# Binding a strand edge and its neighbouring helices on a hydrolase

How does a small protein satisfy the polar backbone of a β-strand while also covering the greasy side chains beside it? This site on an alpha beta hydrolase superfamily enzyme from *Lactobacillus hamsteri* asks both of a 69-residue minibinder. All structures and binding outcomes here are computed, with none measured in the lab.

Target sequence: MATRYANNIKNRHLKGIFFLGAYADEKGNLSNKNISALSIVASRDGVLNWDKYKANKKYLPADTKFEIIKGGNHGGFGSYGPQKGDRTATISNRMQQNMIAKRLIAWLNSIN

Starting binder: MLVAYAYPPPVDDDDDEEDEEALERALRGEGGADLSADISPSIRRILRFAFKRFKYGPEAFLVESSSSQ

Backbone model:
């Protein structure tokens, strides 16, 4: 899972962070930062480490929005084809992206 | 205005025209909500950037405020 954002979270101009099919980790602990966070994952994601996803929620601020796209999978976060271990989505890639956009727009407006 | 950064950094792109079409399809929603009419230019840029990055896997995106002069 990508964790390289940790080197850049000390920027005082940071308003927020959003994760698409990913999660925070200990090196990127944001639980005490004055920023907004949004986490979007897909309910049929077969690639995401769900134990880590659940365990690492504590590294995000208490008011973080955790959204689950019902019927989406890991591949639906990108148009790069099936990935090993992923589950079959029950919604189209376009529908998953529309649902992601809706959540992202609402959240971006809330931090603007 | 809001500006987003991704990690890992951007890779070489395919076709920018294709990325715009993908964004428009996602915003108009086949069977979903039409989102295209109600977003500011800065938010539209962030969405375009995020959907461009979807081609390369799951990401964390940092959002900063910036001043326009």
């Amino acid at each position: 899972m990508a964790t390289r954002y940790a080197n850049n979270i000390k920027n005082r101009h940071l308003k927020g962070i959003f994760f698409l099919g990913a999660y925070a980790d200990e090196k990127g602990n944001l639980s005490n930062k004055n920023i907004s966070a949004l986490s979007i994952v897909a309910s049929r994601d077969g690639v995401l480490n769900w134990d880590k996803y659940k365990a690492n929620k504590k590294y995000l601020p208490a008011d973080t929005k955790f959204e689950i796209i019902k019927g989406g999978n890991h591949g639906g976060f990108g148009s790069y084809g099936p990935q090993k271990g992923d589950r079959t989505a029950t919604i189209s890639n376009r529908m998953q992206q529309n649902m992601i956009a809706k959540r992202l727009i609402a959240w971006l407006n809330s931090i603007n | 205005m809001l500006v987003a950064y991704a990690y890992p950094p951007p890779v070489d792109d395919d076709d920018d025209e294709e990325d715009e079409e993908a964004l428009e399809r996602a915003l108009r929603g086949e069977g979903g909500a039409d989102l295209s009419a109600d977003i500011s230019p800065s938010i539209r840029r962030i969405l375009r950037f995020a959907f461009k990055r979807f081609k390369y896997g799951p990401e964390a995106f940092l959002v900063e405020s910036s001043s326009s002069q």

Each mutant is built on and compared with the reference, the best design so far. Mutated positions always belong to the binder.

## Around the edges of the site

What happens to affinity when L to E at position 2, E to M at 30, I to P at 43 and G to R at 57 come together? L2 and I43 pack against target L108, E30 rests on target R94, and G57 grazes target Y80. Predicted affinity falls sharply, and the model cannot place the binder with confidence. A charge near hydrophobic surface or a proline in a helix could be responsible, but neither is tested alone.

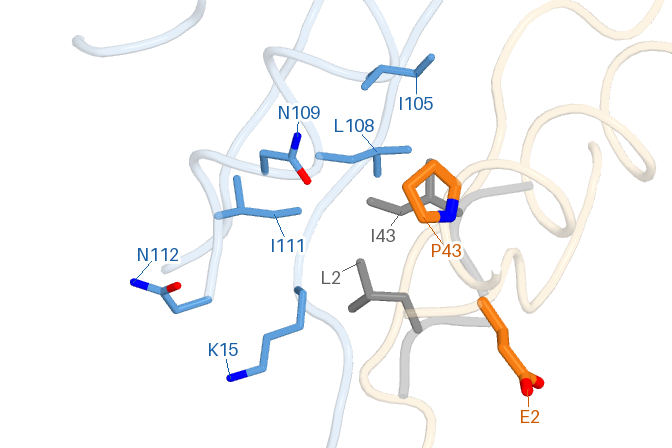
L to E at position 2 and I to P at 43 near target I105, L108 and I111, with old side chains gray, new ones orange and target residues blue. In every panel, a dashed line is a polar contact in that particular model; the text goes by what most predictions agree on, which may be fewer bonds.

What would you expect from A to Y at position 33, G to I at 57, V to H at 63 and E to H at 64? A33 and E64 hydrogen-bond to target N98 and N11 respectively, G57 skims target Y80, and V63 packs against target F18, W107, L108 and I111. Expect much weaker binding, with no reliable pose. A polar histidine may suit the pocket around V63 poorly, though any of these mutations could contribute.

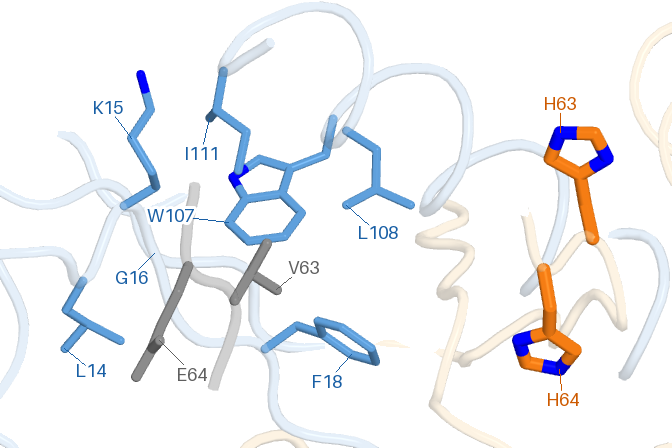
V to H at position 63 and E to H at 64, overlaid on the earlier pose, near target L14, F18 and W107.

How is the bound state affected by L to A at position 35, I to L at 39 and E to Q at 59? L35 and I39 share target I105, while E59 pairs its backbone with target L20. Predicted stability is about the same. A35 loses steady contact, but L39 and Q59 keep their predecessors' partners, suggesting some tolerance in the loop. The starting design remains the reference.

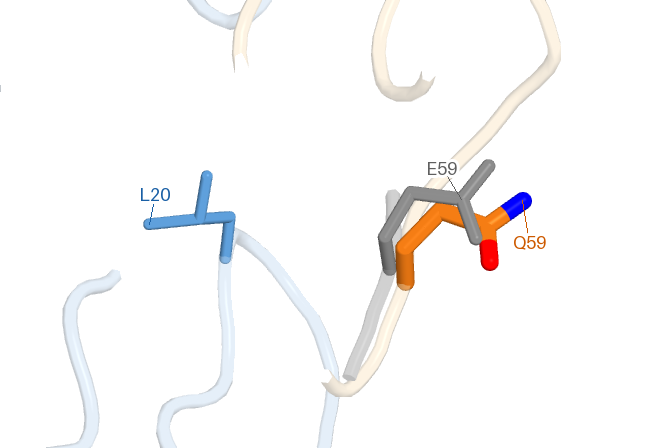
E to Q at position 59 beside target L20.

## The second helix and the paired strand

Does binding get worse or better with F to L at position 54, where the ring lies against target L20, F77 and G78? Better, the model predicts, and this mutant becomes the reference. L54 keeps L20 and F77, gives up G78 and gains a backbone hydrogen bond to target Y80. The smaller side chain may let the helix settle closer to that loop.

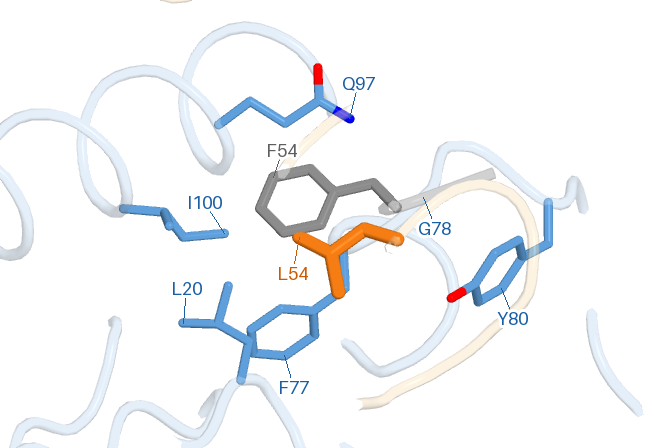
F to L at position 54 among target L20, F77, G78 and Y80.

Is the binder better, worse or equivalent with L to A at position 2, A to Q at 26, A to D at 33 and E to L at 59? L2 covers target L108, I111 and N112, A26 and A33 bond through their backbones to target N98, and E59 pairs with target L20. It is predicted to be far worse. D33 gains a salt bridge to target K102 but drops its N98 bond, A2 loses steady contact, and Q26 stops packing on target Q97. These losses plausibly outweigh the new charge pair.

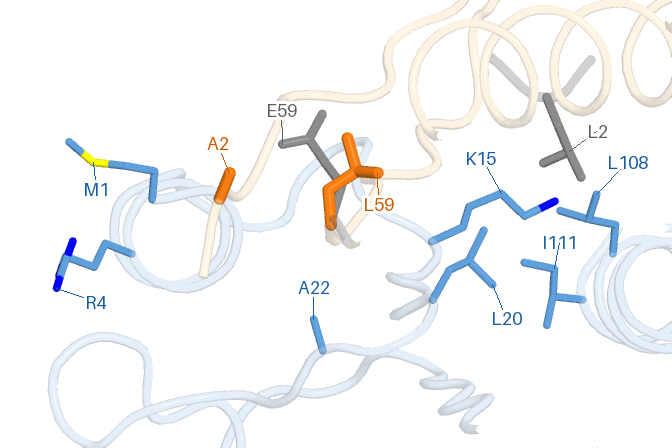
E to L at position 59 and L to A at 2, with target L20, L108 and I111.

What happens to affinity with Y to L at position 7, whose tyrosine touches target R4 and hydrogen-bonds to target N8? Predicted affinity holds steady. L7 rests on target Y5 instead, so the hydrogen bond appears replaceable. The reference keeps its tyrosine.

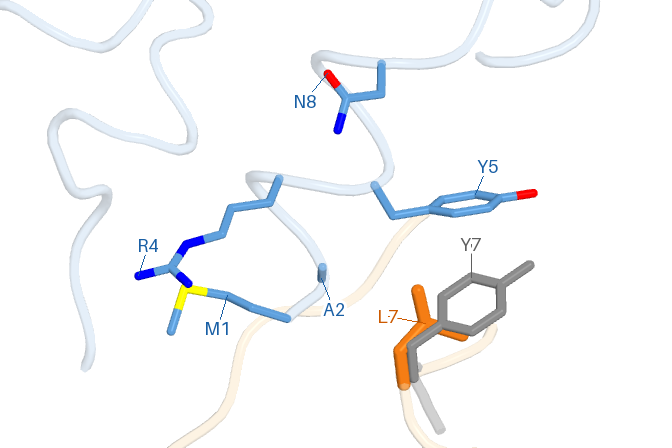
Y to L at position 7 near target R4, Y5 and N8.

What would you expect from I to M at position 43, which packs against target L108? Expect roughly unchanged binding. Methionine also reaches target I105 and N109, but its flexibility may offset the wider contact, and it is not kept.

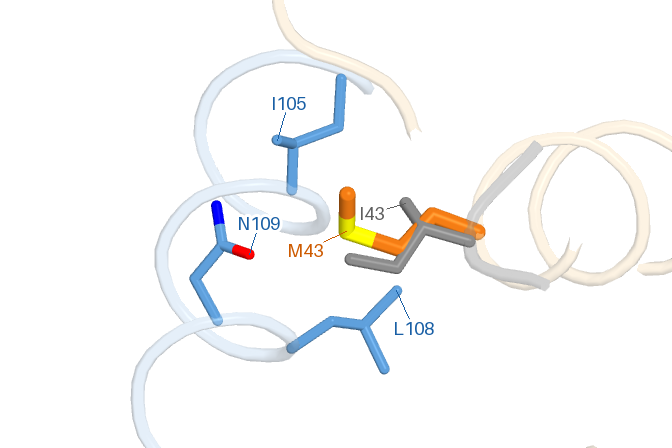
I to M at position 43 against target I105, L108 and N109.

How does the bound state respond to V to L at position 63, which sits among target F18, W107, L108 and I111? It is essentially unaltered in the model, so valine stays. L63 preserves the backbone bonds to target K15 and G16 and trades packing on L108 and I111 for G16. Either aliphatic shape seems acceptable.

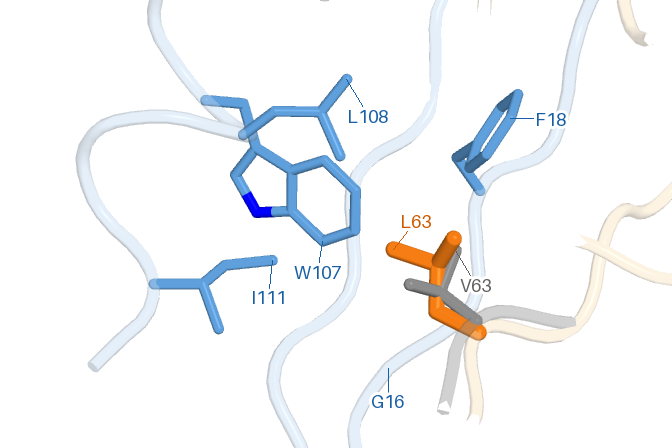
V to L at position 63 among target G16, F18, W107, L108 and I111.

Does binding get worse or better with A to S at position 50, whose methyl group meets target F18? Most likely neither, by prediction, and the reference stands. S50 only brushes target F18, L20 and L104, perhaps being small enough to fit despite its hydroxyl.

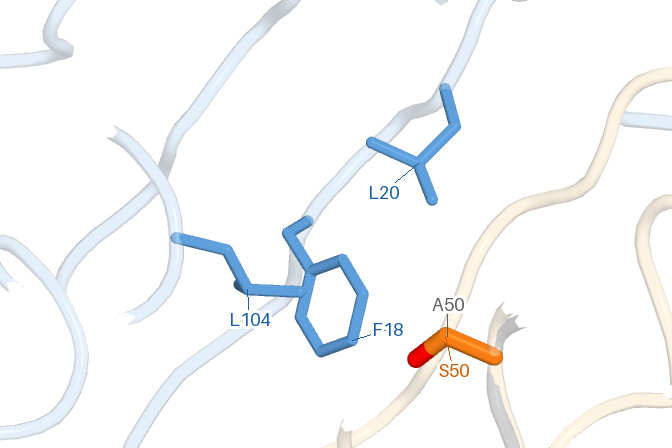
A to S at position 50 near target F18, L20 and L104.

## The periphery and the helical face

Is the binder better, worse or equivalent with M to S at position 1, which has no lasting target contact? It is a better binder in the prediction, and S1 is carried forward. The serine makes only a glancing contact with target N112, too little to explain the gain.

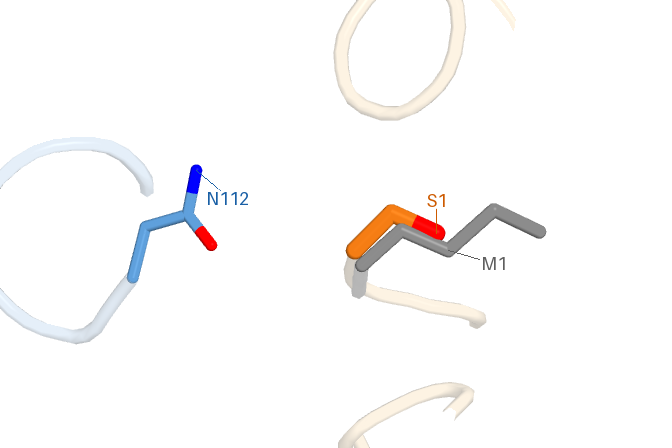
M to S at position 1 beside target N112.

What happens to affinity with P to G at position 8, A to R at 22 and F to L at 49, none of which steadily touches the target? Predicted affinity rises, and all three join the reference. R22 reaches lightly toward target G78, S79 and Q97, while G8 and L49 stay clear. Arginine could offer hydrogen bonds there, but this mutant cannot apportion the credit.

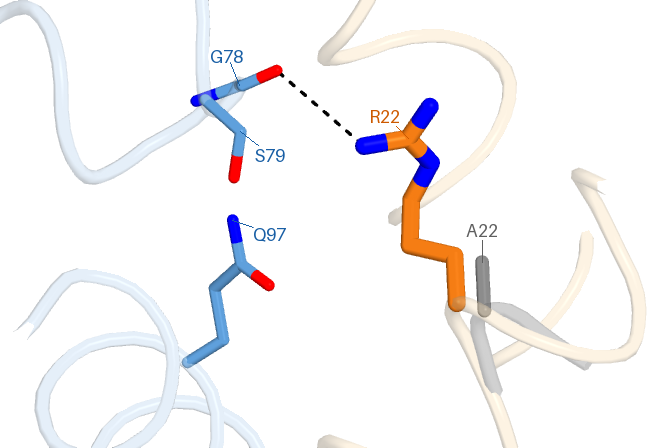
A to R at position 22 near target G78, S79 and Q97.

What would you expect from F to Q at position 51, whose ring packs against target Q97, I100 and A101? Expect far weaker binding, as the model no longer finds a dependable pose. With only this mutation made, the likely inference is that F51 is a hydrophobic anchor that a polar amide cannot replace.

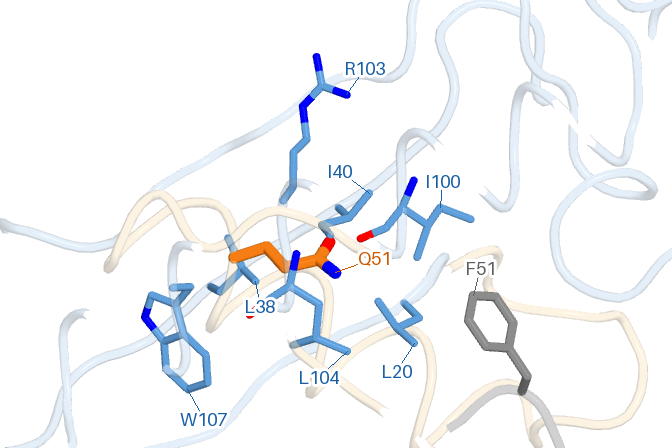
F to Q at position 51, overlaid on the earlier pose, near target L20, I100 and L104.

## The strand pairing and its surroundings

How is the bound state affected by Y to L at position 7, D to M at 38, I to V at 39 and E to I at 59? Y7 now touches target Y5, D38 has no steady partner, I39 meets target I105, and E59 pairs with target L20. The bound state is predicted to be stabilised, and this mutant becomes the reference. Those contacts persist, and M38 grazes target I105 and N109. Isoleucine's preference for strands may help, though the mutations are not separated.

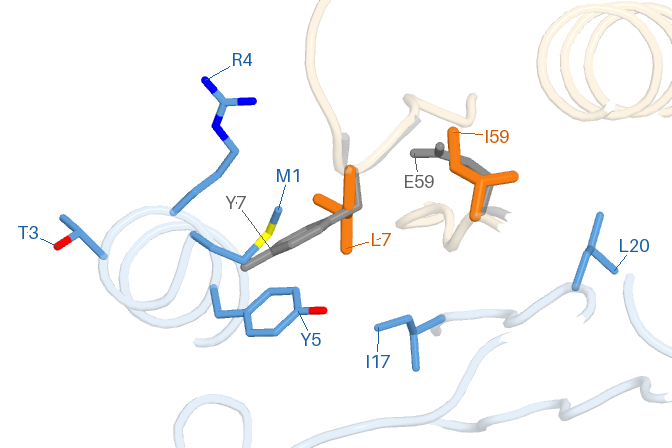
Y to L at position 7 and E to I at 59, with target R4, Y5 and L20.

Does binding get worse or better with I to D at position 59, again at the backbone pairing with target L20? Worse, the model predicts, so isoleucine stays. That bond survives, but binder S65 loses a hydrogen bond to the backbone of target H13. Aspartate is a poorer strand former than the other residues tried here and may loosen the pairing.

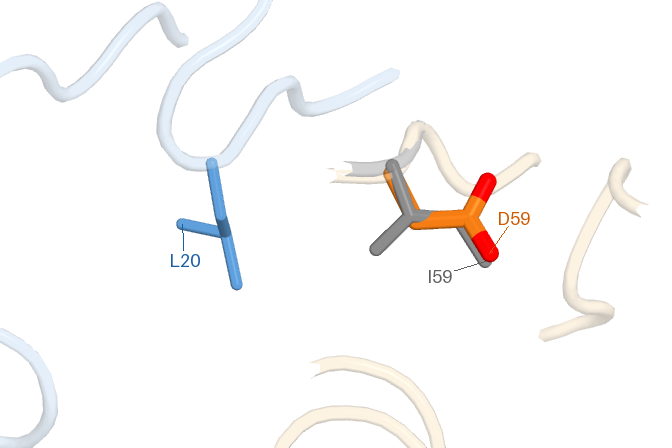
I to D at position 59 beside target L20.

Is the binder better, worse or equivalent with F to L at position 51, P to L at 58 and F to S at 61? F51 covers target Q97, I100 and A101, P58 meets target G21, A22 and H74, and F61 lies on target F18. It is predicted to be far worse, with no trustworthy pose. Removing both rings probably hollows out the interface, although losing the proline may also matter.

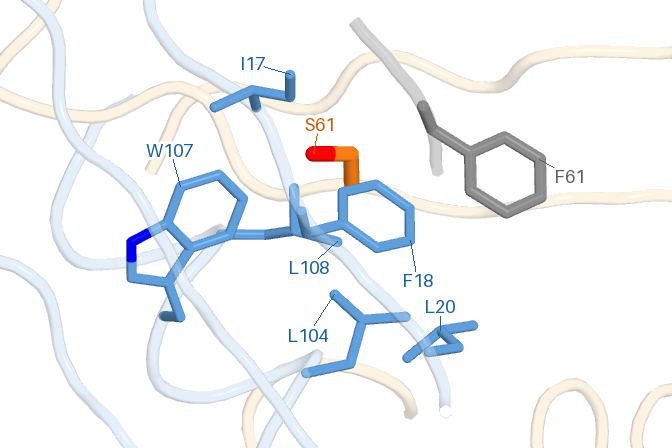
F to S at position 61, overlaid on the earlier pose, near target F18, L20 and L104.

What happens to affinity with L to F at position 49, restoring the original residue at a spot without steady target contact? Predicted affinity falls, and leucine stays. F49 finds no partner on the target either, so contacts do not explain the drop. The effect may arise within the binder's own fold.

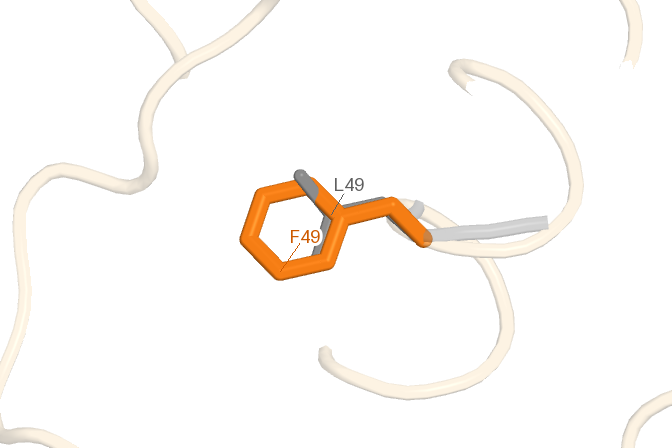
L to F at position 49, with no target residue close enough to draw.

What would you expect from A to Q at position 26, R to W at 28, F to L at 61 and L to M at 62? A26 meets target Q97 and N98, R28 sits near the like charge of target R94, F61 lies on target F18, and L62 touches target L14 and I17. Expect much weaker binding. Q26 bonds to target R94 and Q97 instead of N98, W28 reaches target I105, L61 keeps F18, and M62 swaps I17 for target A6. The first helix may have shifted, but no single mutation can be blamed.

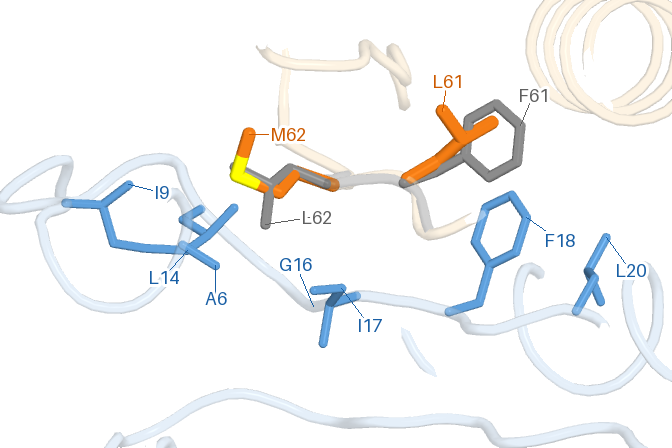
L to M at position 62 and F to L at 61 near target L14, I17 and F18.

## What this target asks of a binder

The best design is the reference that acquired L7, M38, V39 and I59 on top of S1, G8, R22, L49 and L54. Its modelled interface is confident, and it is predicted to bind far better than the start.

Its sequence: SLVAYALGPPVDDDDDEEDEERLERALRGEGGADLSAMVSPSIRRILRLAFKRLKYGPIAFLVESSSSQ

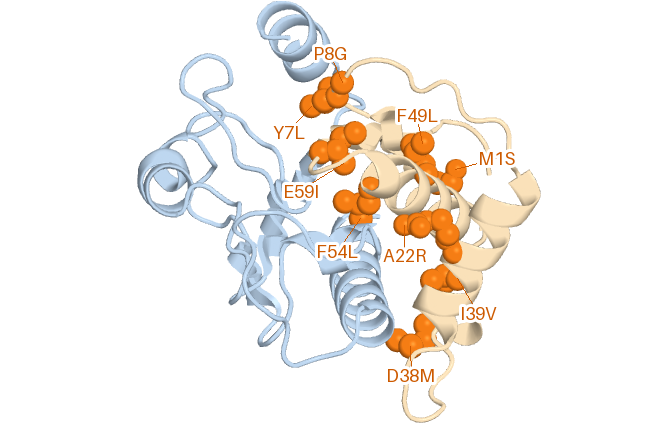
The whole final complex, with the target pale blue, the binder pale orange and side chains that differ from the start as orange spheres.

The predictions favor a binder strand at positions 59 to 65 that pairs with the target backbone between H13 and L20. It suits a strand former such as isoleucine at 59 and valine or leucine at 63, with F61 resting on target F18.

Beside it, they favor a hydrophobic helical face: F51 against target I100 and A101, leucine over phenylalanine at 54, and aliphatic residues at 43, 46 and 47 covering target I105 and L108. Away from the core, they prefer S1 and L49, while position 7 tolerates tyrosine or leucine.

The clearest things to avoid are glutamine at 51, aspartate at 59 and phenylalanine at 49. Replacing binder L2, A26, A33 or F61 also accompanies large predicted losses, but only in combinations, so keeping them is a precaution.